# Edits to a minibinder against 1,4-dihydroxy-2-naphthoyl-CoA synthase

The target was 1,4-dihydroxy-2-naphthoyl-CoA synthase from Pseudonocardiaceae.

Target sequence: MAYMCDFTISSDRSVFGQNGPRVASTAEGWIVSHLWSVVGMKRAKEIWMLCRRHDAQQALQWSLVNSVVPADELDTEVRRWCDELLALSPTVLKLVKKSFDDSLAPVRKAQDRFKILDQVNPGFWTWGEQTEGASAFLEKRAPGFSPWR

Starting binder sequence: SLELLAARRLERFARKLERRMGEGDPEVSKEDYQSLIDKARALAKALREGDMKALLKIFKALPKIKGLSPKAKRILEEIQQLVMDYVAAAAFNN

This is the structural model for those sequences.
Amino acid sequence: MAYMCDFTISSDRSVFGQNGPRVASTAEGWIVSHLWSVVGMKRAKEIWMLCRRHDAQQALQWSLVNSVVPADELDTEVRRWCDELLALSPTVLKLVKKSFDDSLAPVRKAQDRFKILDQVNPGFWTWGEQTEGASAFLEKRAPGFSPWR
Amino acid sequence: SLELLAARRLERFARKLERRMGEGDPEVSKEDYQSLIDKARALAKALREGDMKALLKIFKALPKIKGLSPKAKRILEEIQQLVMDYVAAAAFNN
């Protein structure tokens, strides 16, 4: 499982996007800004600020996923990738993965979600916007955010 | 399931709070720790049972809690965020 989090293998039926802004849910700050390095700034803003949904082929084109296969071939493709990893030096792979993780550690620390939220709206958790977001979803209706503009 | 995953995250957070309460915390009373733990566990129970009315009722009451120290308020905000993480994920799949 943790090994597979370094790669994304998708079925041809998968849909990709970010949904926090639709329901007034905040995201980890570093996850928001890091998307720029994956897809470029314009696409990253489209995903986070418009909450657009993208199919598996577009995700492949944008480097959000490594491979797209038919849904019934997904397990076979995952096993193929796992077999390739298992054929390699386990210590060297751990070193490579730690090197990637260590490069992100300062960004994760600097971009704390609660600190950034306090700078934007320190009263957010009593504001009401988050209650409307959750209520609308759970009541299966469209949210109305106009009162908080 | 998204509900089970969210419930497990709330339960893990409740266990973290129990450890902090047991170690003693000059910034948060044991009464406030216990209240926050109870709320996290009630939210997790609602998620496990698929009781979205109970989930929403508890969630709507959280912003109305008064008299919390700054650290206790942050803990309450973390509980609220765990629920909103679930809402964002569940809304995406629907």

All structures and effects on binding described here were computed, not measured.

## Design 1: R74M

The edit R74M, in helix 4 of the binder, left predicted binding essentially unchanged, and the starting design remained the incumbent. The arginine had rested against target F114 and formed a salt bridge with target D118, whereas methionine made no consistent contact. Elsewhere, binder K60 gained a salt bridge with target E139, and binder M84 met target W125. Either these gains offset the loss, or the arginine had contributed little.

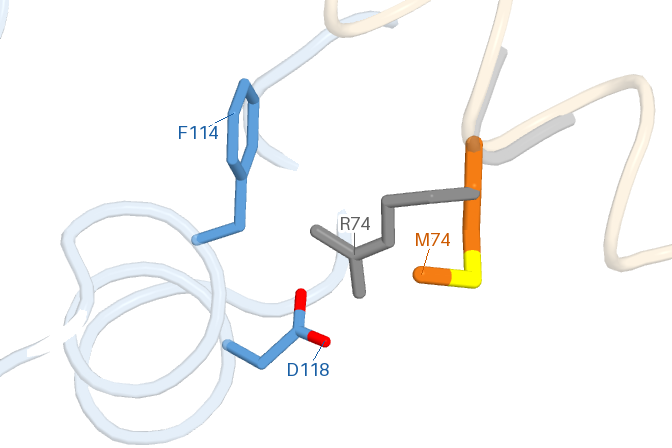
R74M beside target F114 and D118, with the old side chain in gray, the new one in orange and target residues in blue. The close-ups each come from a single predicted structure, whose polar contacts are dashed; the text goes by what most predictions agree on, which may be fewer bonds.

## Design 2: A88L

With A88L, further along helix 4, the design was less likely to bind, by the model, and the edit was dropped. Alanine had only grazed target N19, G20, V23 and S25. Leucine settled against N19, but binder Q81 lost its hydrogen bond to the backbone of target T26, while binder L56 and F92 parted from target L138 and F16, respectively. Such scattered losses suggested that the larger side chain lacked room and unseated the binder.

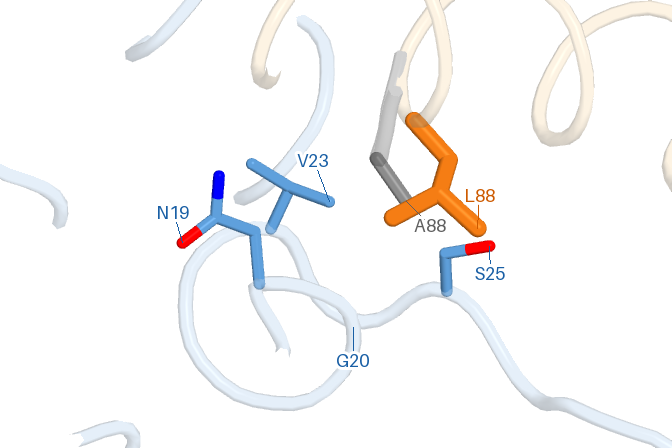
A88L with target N19, G20, V23 and S25.

## Design 3: A91E

A91E, near the end of helix 4, was predicted to strengthen binding, and this design became the incumbent. Alanine had touched only target F137. Glutamate kept that contact, reached target R22 and V23, and formed a hydrogen bond with target N19 and a salt bridge with target R53. The backbone of binder A88 also gained a hydrogen bond to N19. Glutamate probably suited the site because its carbon stem could lie along nonpolar groups while its carboxylate met polar and positively charged partners.

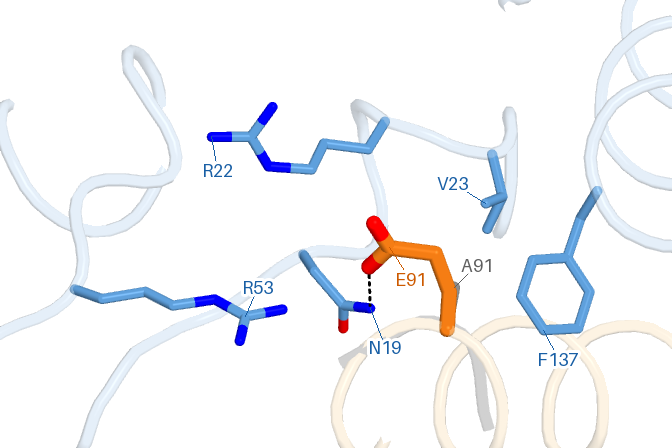
A91E among target N19, R22, V23, R53 and F137.

## Design 4: M84Y

The helix 4 edit M84Y made the design far less likely to bind, by the model, and was not kept. Methionine had lain against target S25 and A134, with a backbone hydrogen bond to S25. Tyrosine preserved these interactions, added contacts with target A24, W125 and Q130, and hydrogen-bonded to the target backbone at Q130 and T131. Only the contact between binder F59 and target Q130 disappeared, so the contacts alone did not explain the large decline. A rigid ring may have fitted poorly where flexible methionine could adapt.

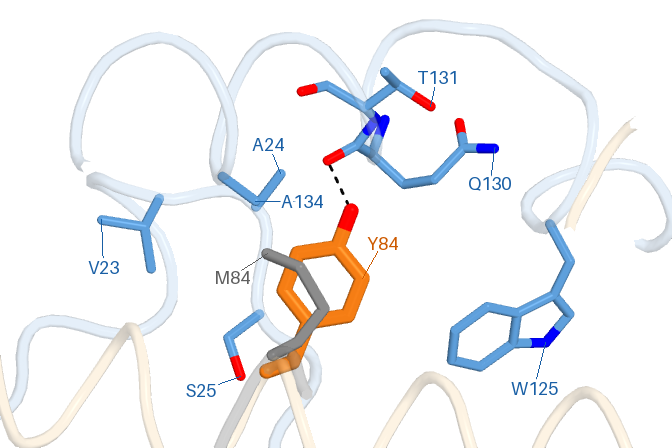
M84Y with target V23, A24, S25, W125, Q130, T131 and A134.

## Design 5: E77R

Reversing a charge in helix 4 through E77R made the design more likely to bind, by the model, and the edit joined A91E in the incumbent. Both side chains lay against target F114 and W125, but glutamate had placed a negative charge near target D118, whereas arginine formed a salt bridge with it. Turning repulsion into attraction was the likeliest source of the gain.

Binder Q80 also acquired a hydrogen bond to the backbone of target W125, and binder M84 reached target Q130. Binder R74 and Q81 both left target F114, and R74 gave up its salt bridge, so position 77 effectively took over the pairing with D118.

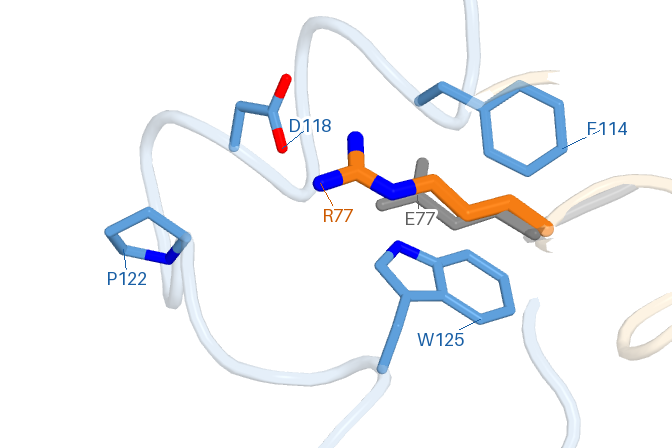
E77R beside target F114, D118, P122 and W125.

## Design 6: E91A

E91A, which restored the original alanine, was predicted to weaken binding, so the incumbent kept its glutamate. The shorter side chain retained target F137 but lost target N19, R22, V23 and R53, and the backbone hydrogen bond from binder A88 to N19 went too. This mirrored design 3 and indicated that glutamate remained useful with binder R77 in place.

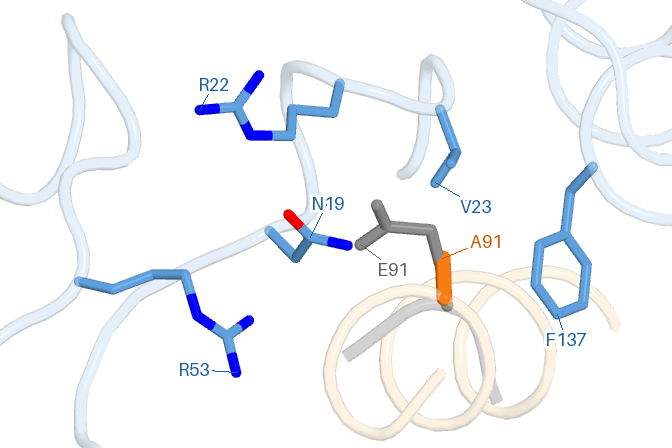
E91A among target N19, R22, V23, R53 and F137.

## Design 7: N94Q

After N94Q, at the binder's C-terminus, the design was about as likely to bind as the incumbent, by the model, and did not replace it. Asparagine had rested on target F137, while the longer glutamine merely brushed it. Loosening this terminal contact appeared to cost little.

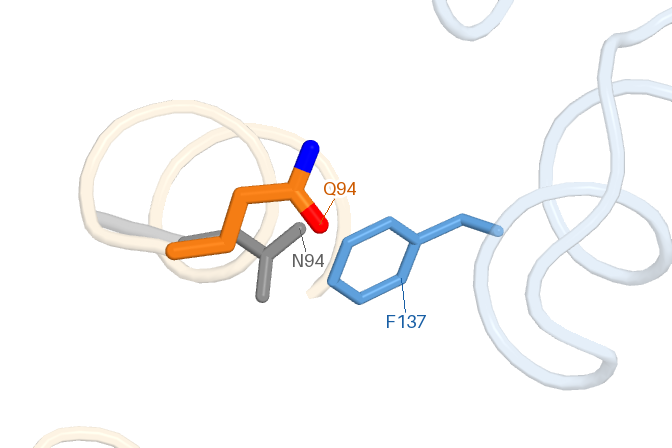
N94Q next to target F137.

## Design 8: L56Y

In helix 3, L56Y was predicted to weaken binding and was set aside. Leucine had fitted against A134, S135, L138 and E139 on a target helix. Tyrosine exchanged E139 for target T131, and binder Q81 gained a contact with target T26. However, binder M84 and V87 both lost target A134, and binder E91 lost its salt bridge with target R53. The bulky ring may have shifted how the neighboring helix 4 sat on the target.

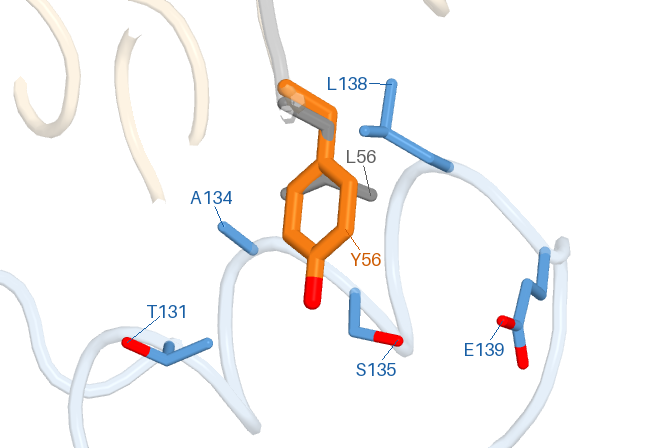
L56Y with target T131, A134, S135, L138 and E139.

## Design 9: L56A

Shortening the same side chain with L56A left the design less likely to bind, by the model, and the incumbent stood. Of leucine's target partners, alanine reached only L138. Binder L55 also came against L138, and binder K60 formed a salt bridge with target E139, but these apparently did not compensate. Alanine seemed too small to cover this face of the target helix.

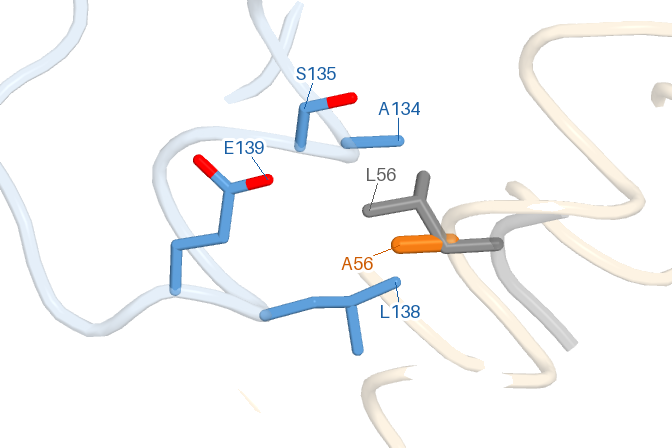
L56A with target A134, S135, L138 and E139.

## Design 10: L56F

L56F was predicted to weaken binding, and leucine was retained. Like tyrosine, phenylalanine touched target T131, A134, S135 and L138 but not E139, and binder Q81 gained target T26. Binder E91 lost both its contact with target R22 and its salt bridge with target R53, while binder N94 left target F137. Since both aromatic residues fared poorly, tyrosine's hydroxyl was unlikely to have been the main problem. Together, the variants at position 56 pointed to a preference for a medium-sized aliphatic side chain.

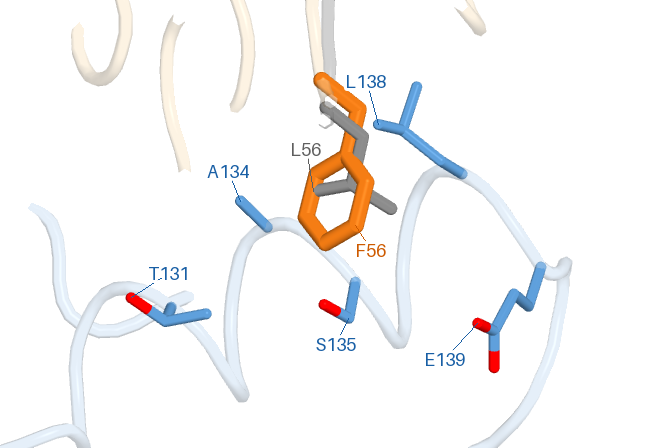
L56F with target T131, A134, S135, L138 and E139.

## Design 11: K64N

The helix 3 edit K64N had no appreciable effect on predicted binding and was not carried forward. Neither lysine nor asparagine engaged the target consistently, which probably explained why the charge was dispensable. Binder E91 lost its contact with target R22 without evident cost.

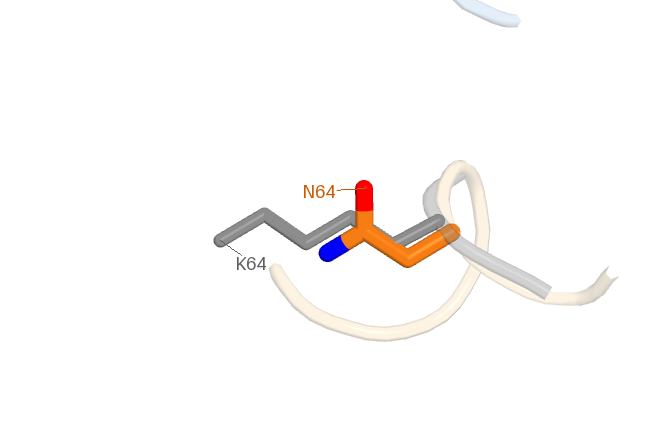
K64N, with no target residue near enough to be drawn.

## Design 12: S29T

S29T, in a binder loop, was predicted neither to strengthen nor to weaken binding, leaving the incumbent in place. Serine and threonine alike made no lasting contact with the target. Binder L56 lost its contact with target A134, a change that the design appeared to tolerate.

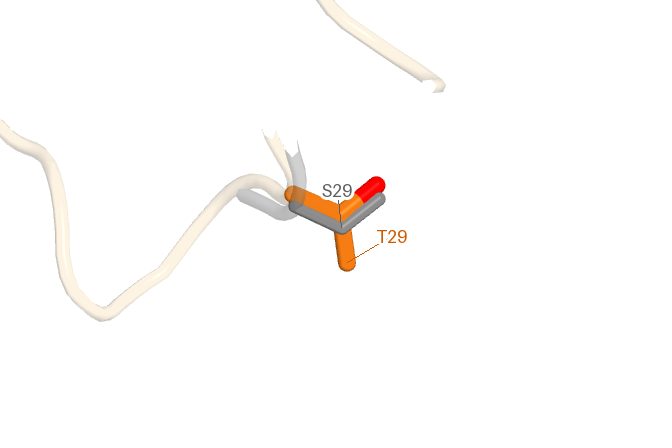
S29T, with no target residue close enough to appear.

## Design 13: N94E

Predicted binding stayed about level when N94E placed an acidic side chain at the binder's C-terminus, and the edit was not adopted. Glutamate lay against target F137 as asparagine had, and found no charged partner. Together with design 7, this suggested that the position was indifferent to modest changes among polar residues.

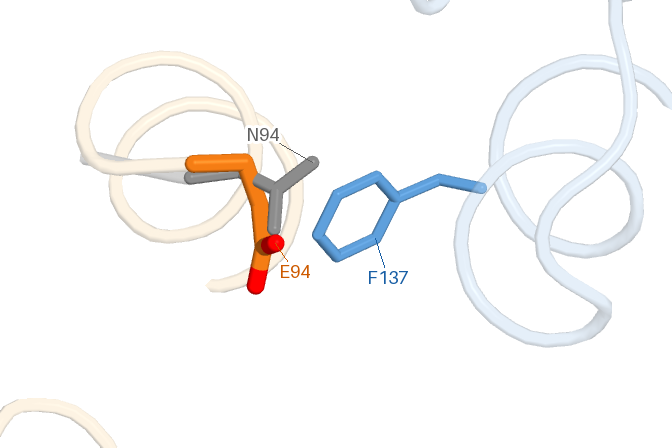
N94E next to target F137.

## Design 14: M84V

M84V was predicted to weaken binding greatly and was discarded. In the incumbent, methionine touched target V23, S25, Q130 and A134 and made a backbone hydrogen bond to S25. Valine still touched S25 and Q130 but lost the rest, including the hydrogen bond, and binder L56 separated from target A134. Valine is short, branched near the backbone and less favorable in helices. Alongside M84Y, the result suggested that the site called for a long, flexible side chain able to span the target's loop and helix without crowding them.

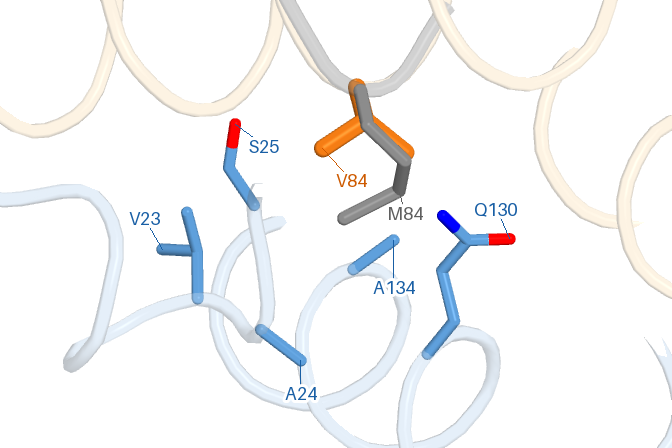
M84V with target V23, A24, S25, Q130 and A134.

## Design 15: E91Y

With E91Y in helix 4, the design was far less likely to bind, by the model, and glutamate stayed in the incumbent. Tyrosine still lay against target N19, R22, V23 and F137, but formed neither the hydrogen bond to N19 nor the salt bridge with target R53. Binder F92 also lost its backbone hydrogen bond to R53. As neither alanine nor tyrosine could stand in for glutamate, its advantage probably came from the carboxylate more than from filling space.

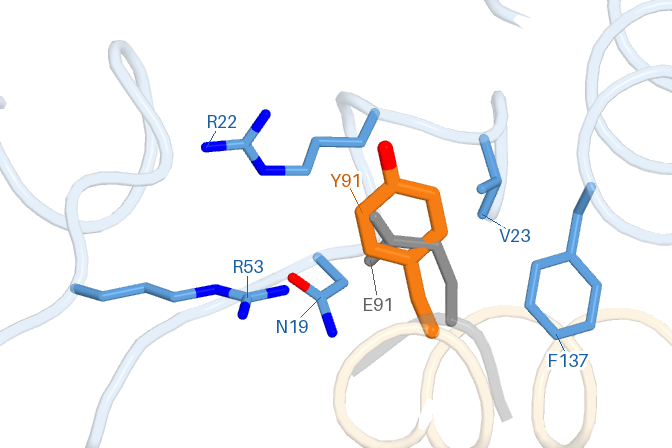
E91Y among target N19, R22, V23, R53 and F137.

## Design 16: L68Y, Y86W and N94Q

Made together, L68Y, Y86W and N94Q were predicted to strengthen binding, and all three entered the incumbent. Binder position 68, in a loop, had no persistent target contact before or after. In helix 4, binder Y86 had likewise lacked a partner, but tryptophan lay against target F137 and L138. At the terminus, glutamine kept asparagine's contact with F137. Elsewhere, binder Q80 gained a hydrogen bond to target Q130, and binder E91 lost target R22.

Covering nonpolar surface with the broad indole ring was a plausible reason for the gain, particularly as N94Q alone had been neutral. Neither Y86W nor L68Y was tried separately, however, so the improvement could be assigned only to the combination.

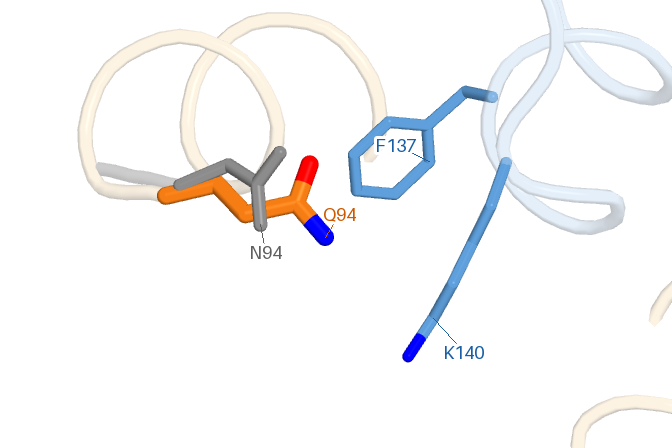
N94Q beside target F137 and K140.

## The design carrying L68Y, E77R, Y86W, A91E and N94Q

Design 16 was the best overall. It was far more likely to bind than the starting design, by the model, and its interface was predicted with confidence.

Final binder sequence: SLELLAARRLERFARKLERRMGEGDPEVSKEDYQSLIDKARALAKALREGDMKALLKIFKALPKIKGYSPKAKRILREIQQLVMDWVAAAEFNQ

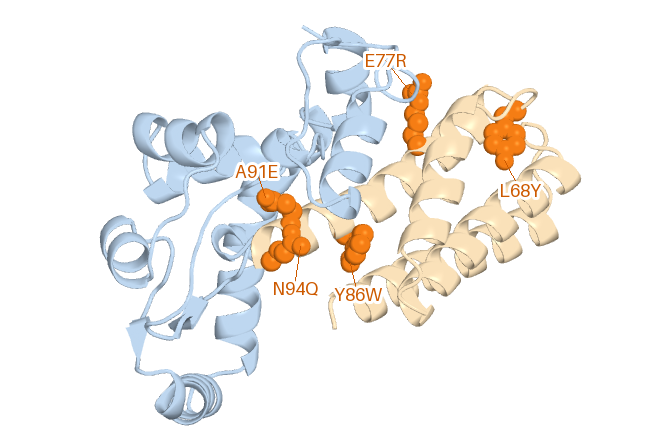
The whole final complex, with the target in pale blue, the binder in pale orange and the side chains that differ from the start as orange spheres.

The predictions favored an interface carried by binder helix 4 and supported by helix 3. They preferred arginine at binder position 77, opposite target D118, and glutamate at position 91, near target N19 and R53. The glutamate's hydrogen bond to N19 persisted in the final complex, although its salt bridge with R53 was not consistently present. Shape appeared decisive at other binder positions, favoring flexible methionine at 84, medium-sized leucine at 56 and small alanine at 88. Tryptophan at 86, against target F137 and L138, was favored as part of a combination.

Binder Q80 and Q81 supplied hydrogen bonds, and binder F59, V87 and F92 supplied nonpolar contacts, though none of these was varied. Single edits at binder positions 29, 64, 74 and 94 made little difference. The binder choices that the predictions disfavored were a negative charge at 77, alanine or an aromatic ring at 56, tyrosine or valine at 84, the bulk of leucine at 88, and loss of the carboxylate at 91.